Interviewer: The target is the bacterial ribosomal protein S12 methylthiotransferase RimO.

Target sequence: MRVAIYNLHNLCEHNTLFLSRARRYLELNGHRVTGGPYGGEEADLLLVGGCAVTDAMRARCEETIRNIVARREGTRLVVFGCLAAFPEGLSSAGGLGDRVRFIPYRESRRLDELIGARIPFDRVSVNRLEGHVPYQPRMGPDDSYVLIAQGCVNDCSYCTIKKAKGAVASRPEAAIEAEVRDLYDRGVRVATLLADDCGSFGLDIGSDLPSLLGRLARSVPGMRYKIYTMFPALFLRQARLLEPFFAGHRISYLCLPVQSAAPRILDLMNRRYDPAELAEAVARVRRLDPAVFLYSHFIYNFPTESREEFEQSVAFARHFDSCVFIGYGENSGTRAATLFPKCDGESLQARTRHLEDLVRDRRLAAFVVPRT

Starting minibinder: GKYFKFEDLLQDLRYMLHFLYHKLKHEVPDLEEQKRRYRKFFEDFYDYFKDVLTEEERERMKKAYEDMYDFFFNG

In silico complex, binder last:
């Protein structure tokens, strides 16, 4: 059959990796894959990956799906992955009825049945982010991704990851090892270990990230790793065990989403760690390997955040080589949605201008995303 | 026409251009190669979308790229 794939959240490496696997999977099972910016490509089935990171992003994805479907008469639709956990806006009440199926990544056997697969989805592996549209930036021959886990053990007050992907599910270490060895044998020298939280890896199977890295260092001694991403509390708990891998230049990139450097805001986020301790741990990493790239995420304008608390996060960003500042976007049904007072639009504009001035003046290495 | 809102695409492009610069700066030692890969990414992105964009949208996309290029490489 003809399958049109649409990647509605191309900034998400998870979504893009799974849709890249879906393309290969469909081709291996004898199907033709298409998709494009017009959304009118002739297809028997639409396979769509979207995002529900905020209510606004989910609504954006739902609107886009309706536009794609409006160009088609009677074509069937599969919402595959994270957005599949949020069916209400597209279900029968949304006017799509029997045309839509919602398949989370972990339920790929349902996709196997739908397309008549002889080669199951879980038997297909891809390591490049060759998403349909828009493309992820390419970094050269070493820009390869290895999924190590889905889901997360953390319970951040603003987050919907557990609803979207479930509790942490780690891949078997032997499978990860075999995949990394195959990449190395094909000439890859740097791989991105990908998870919603790499610090959660292994906790469901009696292991952890340092144990995995040790296993990989013994089995594939020439490979280096990017860690995308690792929650700070789990980084702090594992930091001493990770030091040999920094000292040995085995880790070239670490993303630590700090979210806030204000202790009260961190408490409201249910992200319980000491920013001063994190700063010390990051400084140790820099001394062990000055060449490692340290990246972070910050949320600003979080409910009840004061100007002083916002400025604590701005100051804390100096510990990283680059970061993103994201304006708070609410998720209905989260604990963060119950926090009052909300920061208003004037506060968002003022804090955004402050960040943009610092970036313009080269006093902050950041990208500023006021709304998502 | 297109199935997406242009403002959403433009926001995504700005983020990708930011991320790409930092990845290139970290991983590619040669400045001219950094510039070449940065331009190549934008050219490919632009060529993919240009035929579904209005003339105004095409100019806004180019302007966003040029501003970020100048900031990162000429500023």
């Amino acid at each position: 059959m003809r399958v049109a794939i649409y990647n509605l959240h191309n900034l998400c490496e998870h979504n893009t990796l799974f849709l890249s696997r879906a393309r290969r999977y469909l081709e291996l099972n004898g199907h033709r894959v298409t998709g494009g910016p017009y959304g009118g490509e002739e297809a028997d089935l639409l396979l769509v990956g979207g995002c529900a990171v905020t209510d606004a992003m989910r609504a954006r994805c739902e609107e886009t799906i309706r536009n794609i479907v409006a160009r088609r008469e009677g074509t069937r639709l599969v919402v595959f992955g994270c957005l599949a956990a949020f069916p209400e806006g597209l279900s029968s009440a949304g006017g799509l009825g029997d045309r839509v199926r919602f398949i989370p990544y972990r339920e790929s056997r349902r996709l196997d049945e739908l397309i008549g697969a002889r080669i199951p989805f879980d038997r297909v592996s891809v390591n490049r982010l060759e998403g349909h549209v828009p493309y992820q930036p390419r970094m050269g021959p070493d820009d390869s991704y290895v999924l190590i886990a889905q889901g997360c053990v953390n319970d951040c007050s603003y987050c919907t990851i557990k609803k979207a992907k479930g509790a942490v599910a780690s891949r078997p270490e032997a499978a990860i090892e075999a995949e990394v060895r195959d990449l190395y044998d094909r000439g890859v020298r740097v791989a991105t270990l990908l998870a919603d939280d790499c610090g959660s890896f292994g906790l469901d199977i009696g292991s952890d990230l340092p144990s995995l890295l040790g296993r990989l260092a013994r089995s594939v001694p020439g490979m280096r790793y990017k860690i995308y991403t690792m929650f700070p509390a789990l980084f702090l708990r594992q930091a001493r065990l990770l030091e040999p891998f920094f000292a040995g230049h085995r880790i070239s990139y670490l993303c630590l989403p700090v979210q806030s450097a204000a202790p009260r805001i961190l408490d409201l986020m249910n992200r319980r760690y000491d920013p001063a301790e994190l700063a010390e741990a990051v400084a140790r990493v820099r001394r062990l390997d000055p060449a490692v790239f340290l990246y972070s995420h910050f949320i600003y304008n979080f409910p009840t955040e004061s100007r002083e608390e916002f400025e604590q996060s701005v100051a804390f960003a100096r510990h990283f080589d680059s970061c993103v500042f994201i304006g708070y976007g609410e998720n209905s049904g989260t604990r963060a949605a119950t926090l009052f007072p909300k920061c208003d639009g004037e506060s968002l504009q003022a804090r955004t201008r402050h960040l943009e001035d610092l970036v313009r003046d080269r006093r902050l290495a950041a990208f500023v995303v006021p709304r998502t | 026409g297109k199935y997406f809102k242009f403002e959403d695409l433009l926001q995504d492009l700005r983020y990708m251009l930011h991320f790409l610069y930092h990845k290139l700066k970290h991983e590619v030692p040669d400045l001219e190669e950094q510039k070449r890969r940065y331009r190549k990414f934008f050219e490919d992105f632009y060529d993919y979308f240009k035929d579904v964009l209005t003339e105004e949208e095409r100019e806004r996309m180019k302007k966003a790229y040029e501003d970020m290029y100048d900031f990162f490489f000429n500023g």

All structures and binding outcomes here are computed predictions, not measurements.

What happens with Y to N at binder position 15?

Designer: It ranks worse than the start. In the binder's first helix, Y15 rests against the target's L11, V324 and F367, while asparagine reaches only L11. This hydrophobic patch probably needs a larger, less polar side chain. Tyrosine stays.

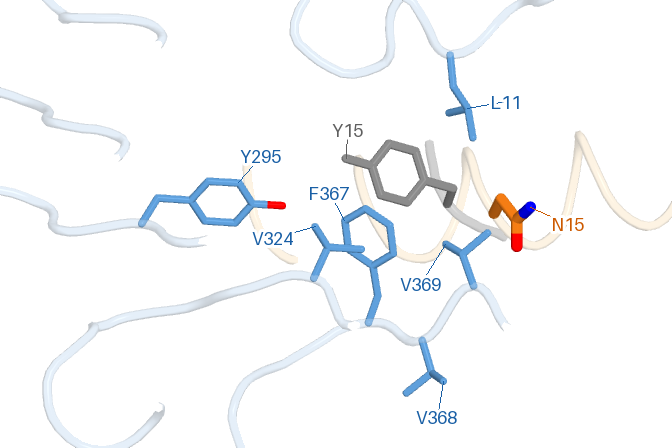
Y to N at position 15 near target L11, V324 and F367, with the old side chain gray, the new one orange and target residues blue. Each close-up shows one of several predicted models, with close polar atoms joined by dashes; the description keeps to bonds found in a majority of the models.

Interviewer: And V to I at position 52?

Designer: The ranking is about the same, so valine remains. Either side chain at this loop position touches the target's P37 and Y38, and the extra carbon finds no new partner.

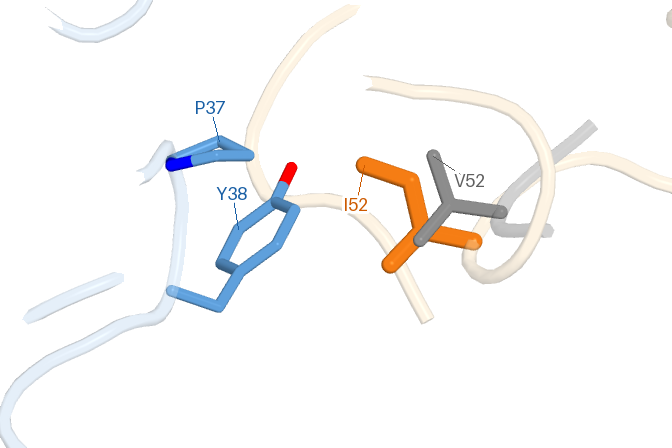
V to I at position 52, beside target P37 and Y38.

Interviewer: What about G to L at position 1?

Designer: It comes out roughly level and is not kept. The terminal glycine hydrogen-bonds through its backbone to target R71. Leucine loses that bond and only grazes the target's Y38 and R71.

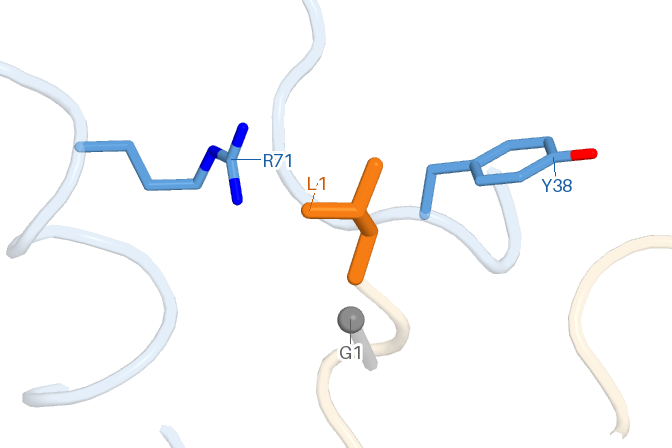
G to L at position 1, with target Y38 and R71.

Interviewer: How do K to R at position 2 and H to Y at position 22 fare together?

Designer: That design ranks better and becomes the current lead. In the first helix, Y22 keeps histidine's contacts with target F293 and S322 and adds A365. R2 brushes target P37 and Y38, without lysine's backbone bond to R71. Salt bridges from binder K5 and D8 to target E63 and R60 also disappear. The larger ring may fill its site better, but neither change is tested alone.

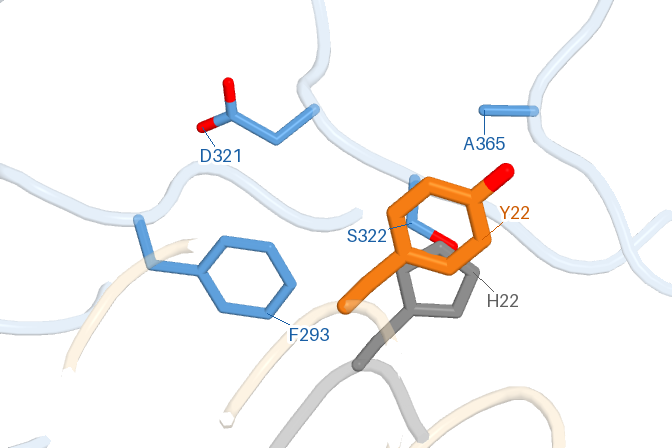
H to Y at position 22, among target F293, S322 and A365.

Interviewer: On that background, what does F to Y at position 49 do?

Designer: It ranks better, so Y49 joins R2 and Y22 in the current lead. This second-helix residue lies against target P37 with or without the hydroxyl, so the contacts don't explain the gain.

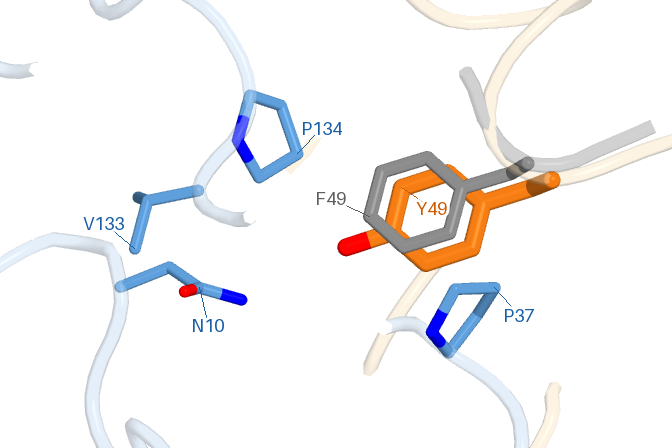
F to Y at position 49, with target N10, P37, V133 and P134.

Interviewer: What about D to G at position 8 with F to D at position 41?

Designer: The pair ranks far worse and is dropped. F41, in the second helix, sits against target Y135 and P137, and D8, in the first, lightly touches target R60. Neither replacement holds a stable contact, and binder Y15 loses its hydrogen bonds to target R138 and Y295. Trading an aromatic ring for a charge could be costly, and so could putting flexible glycine in a helix.

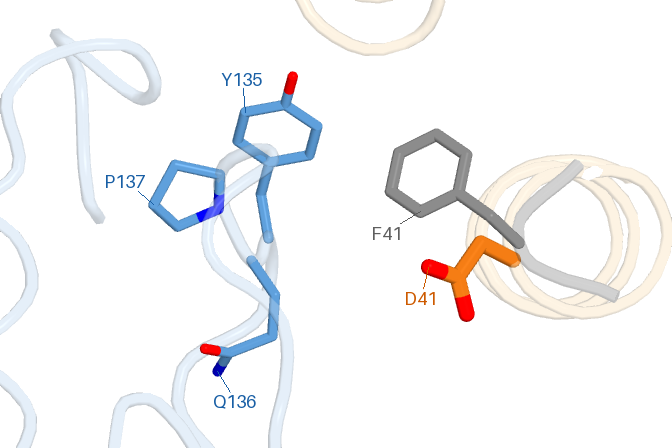
F to D at position 41, near target Y135, Q136 and P137.

Interviewer: And R to F at position 14?

Designer: Far worse than the current lead, which keeps arginine. Both side chains meet target F367 from the first helix, so the contacts leave the drop unexplained. Arginine's charge or flexibility may matter.

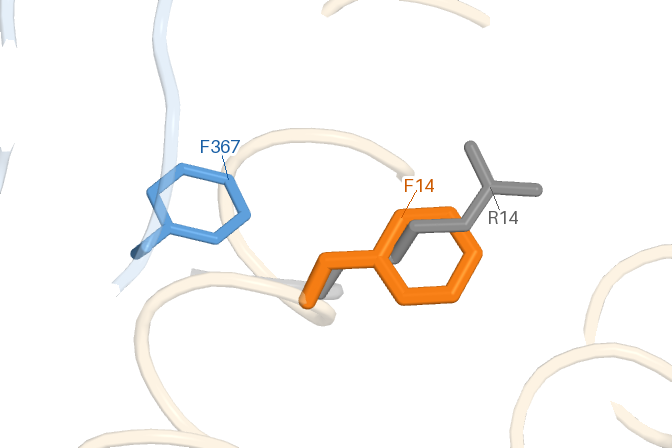
R to F at position 14, beside target F367.

Interviewer: How does Y to F at position 48 do alongside F to Q at position 71?

Designer: Together they rank far worse, and neither is kept. In the second helix, F48 retains contact with target G36, P37 and P134 and picks up V133, but lacks the hydroxyl that bonded to the H132 backbone. In the third helix, Q71 preserves a backbone bond to target R362 but loses the ring's packing against R360 and R362. Either loss could be responsible.

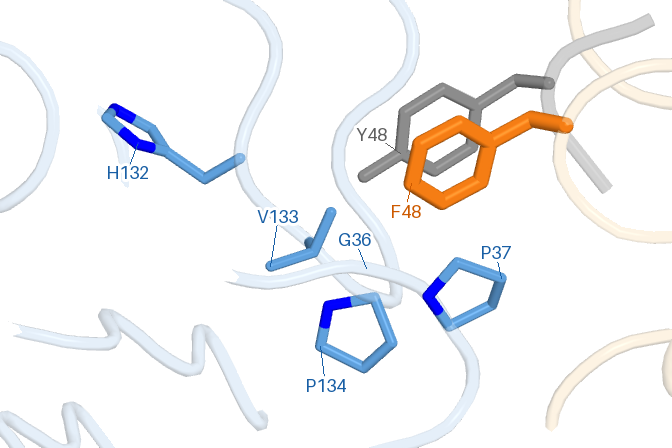
Y to F at position 48, with target G36, P37, H132 and P134.

Interviewer: What comes of G to Q at position 1 plus K to M at position 23?

Designer: There is little difference in rank, so the current lead stands. Q1 gains hydrogen bonds to target G39, G40 and R71. In the first helix, M23 touches target M139 and G140 instead of P137 and R138. It gives up lysine's salt bridge to target D143 but also removes a positive charge near target K226. These effects may offset one another.

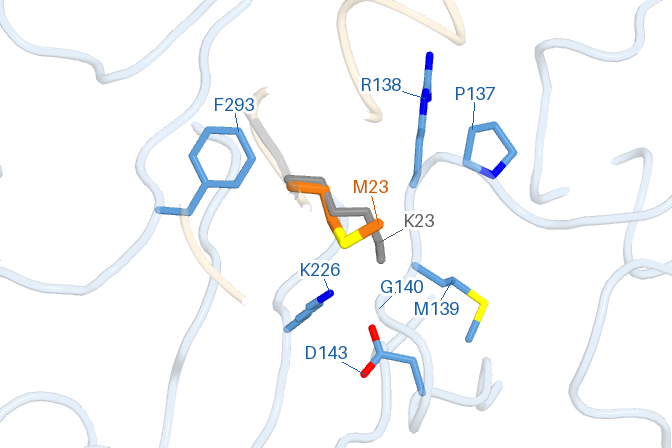
K to M at position 23, near target M139, G140, D143 and K226.

Interviewer: And G to S at position 1 with F to A at position 4?

Designer: This design ranks far worse and is set aside. Serine, like glycine, makes only glancing contact. F4, in the opening loop, leans on target P37, whereas alanine merely skims Y38. Since position 1 tolerates other changes, I suspect the missing ring, though that change is not isolated.

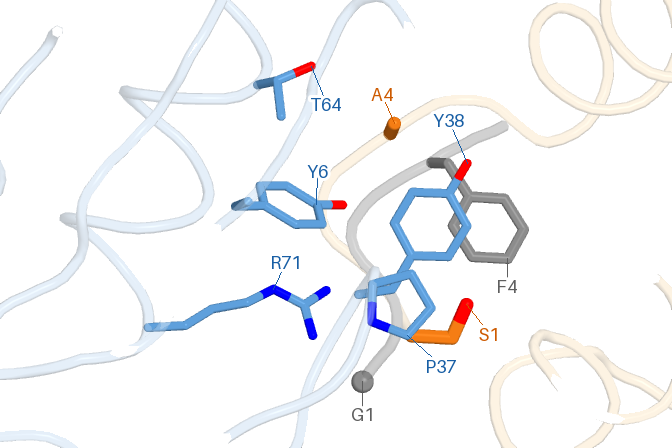
G to S at position 1 and F to A at position 4, with target P37, Y38 and R71.

Interviewer: What about H to V at position 26?

Designer: Valine ranks worse, so histidine stays. From the first helix, both reach target F293, but only histidine touches and hydrogen-bonds to D321. Losing that polar partner probably accounts for the decline.

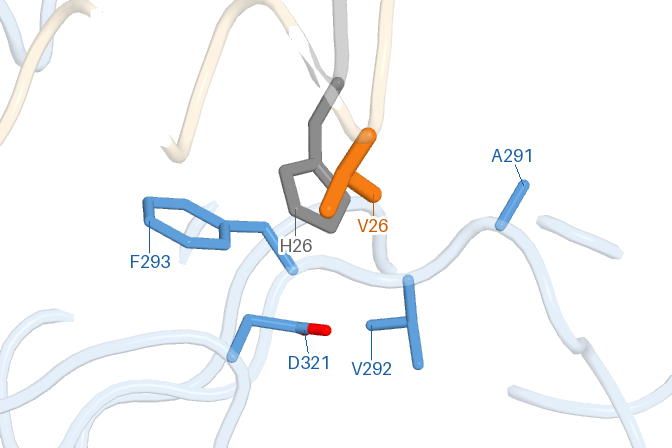
H to V at position 26, near target F293 and D321.

Interviewer: How about Y to F at position 15 and K to R at position 23?

Designer: They rank about even with the current lead and are not carried forward. F15 loses the hydrogen bonds to target R138 and Y295 but still covers L11, V324 and F367. R23 exchanges the salt bridge with target D143 for hydrogen bonds to the P137 and M139 backbones. Given the asparagine result, the ring at 15 seems more important than its hydroxyl, although R23 could be compensating.

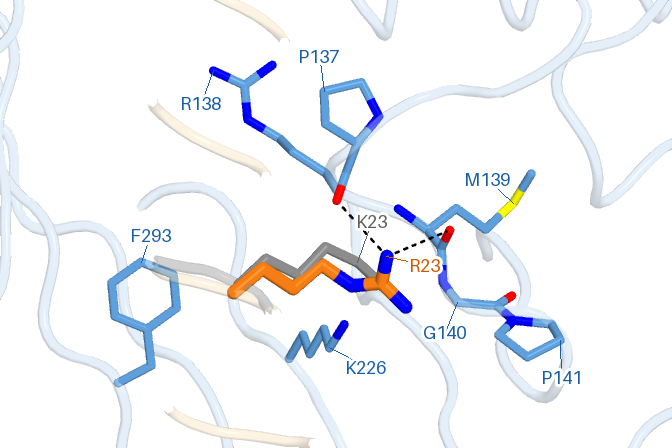
K to R at position 23, with target P137, R138, M139 and K226.

Interviewer: And Q to I at position 11?

Designer: It ranks worse and is not adopted. Glutamine, in the first helix, lies against target F367, which isoleucine scarcely reaches. The shorter, branched shape may fit poorly despite being more hydrophobic.

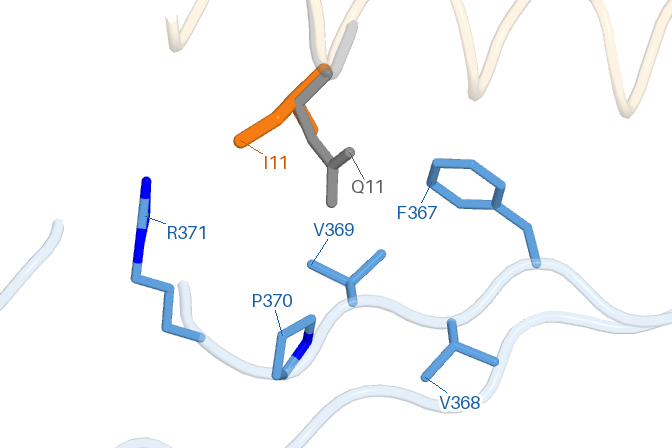
Q to I at position 11, near target F367, V368 and V369.

Interviewer: Which design is best overall?

Designer: The one carrying K to R at position 2, H to Y at position 22 and F to Y at position 49. It ranks far better than the start, and its interface is predicted with confidence.

Final sequence: GRYFKFEDLLQDLRYMLHFLYYKLKHEVPDLEEQKRRYRKFFEDFYDYYKDVLTEEERERMKKAYEDMYDFFFNG

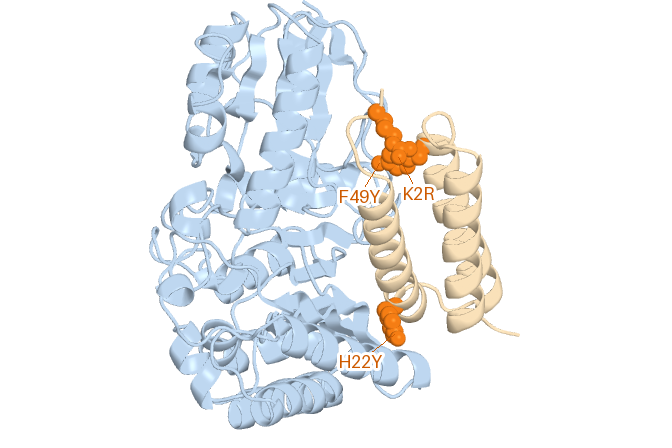
The final complex, with the target pale blue, the binder pale orange and side chains that differ from the start as orange spheres.

Interviewer: So what does this target want from a binder?

Designer: The predictions favor aromatic side chains across a broad surface. On the first helix, Y15 covers target L11, V324 and F367, while Y22 and the untested F19 meet target F293. Binder F4, Y48, Y49 and the untested Y3 gather around target P37, with tyrosine preferred over phenylalanine at 49. Binder F41 and F71 extend the interface to target P137 and R362, respectively.

They also favor keeping polar Q11, R14 and H26, where the hydrophobic replacements all rank worse. Avoid a small polar residue at 15, and be wary of removing the rings at 4, 41 and 71 or the hydroxyl at 48, though the evidence for those four comes from paired changes. Extra bulk at 1 or 52 brings no clear predicted benefit.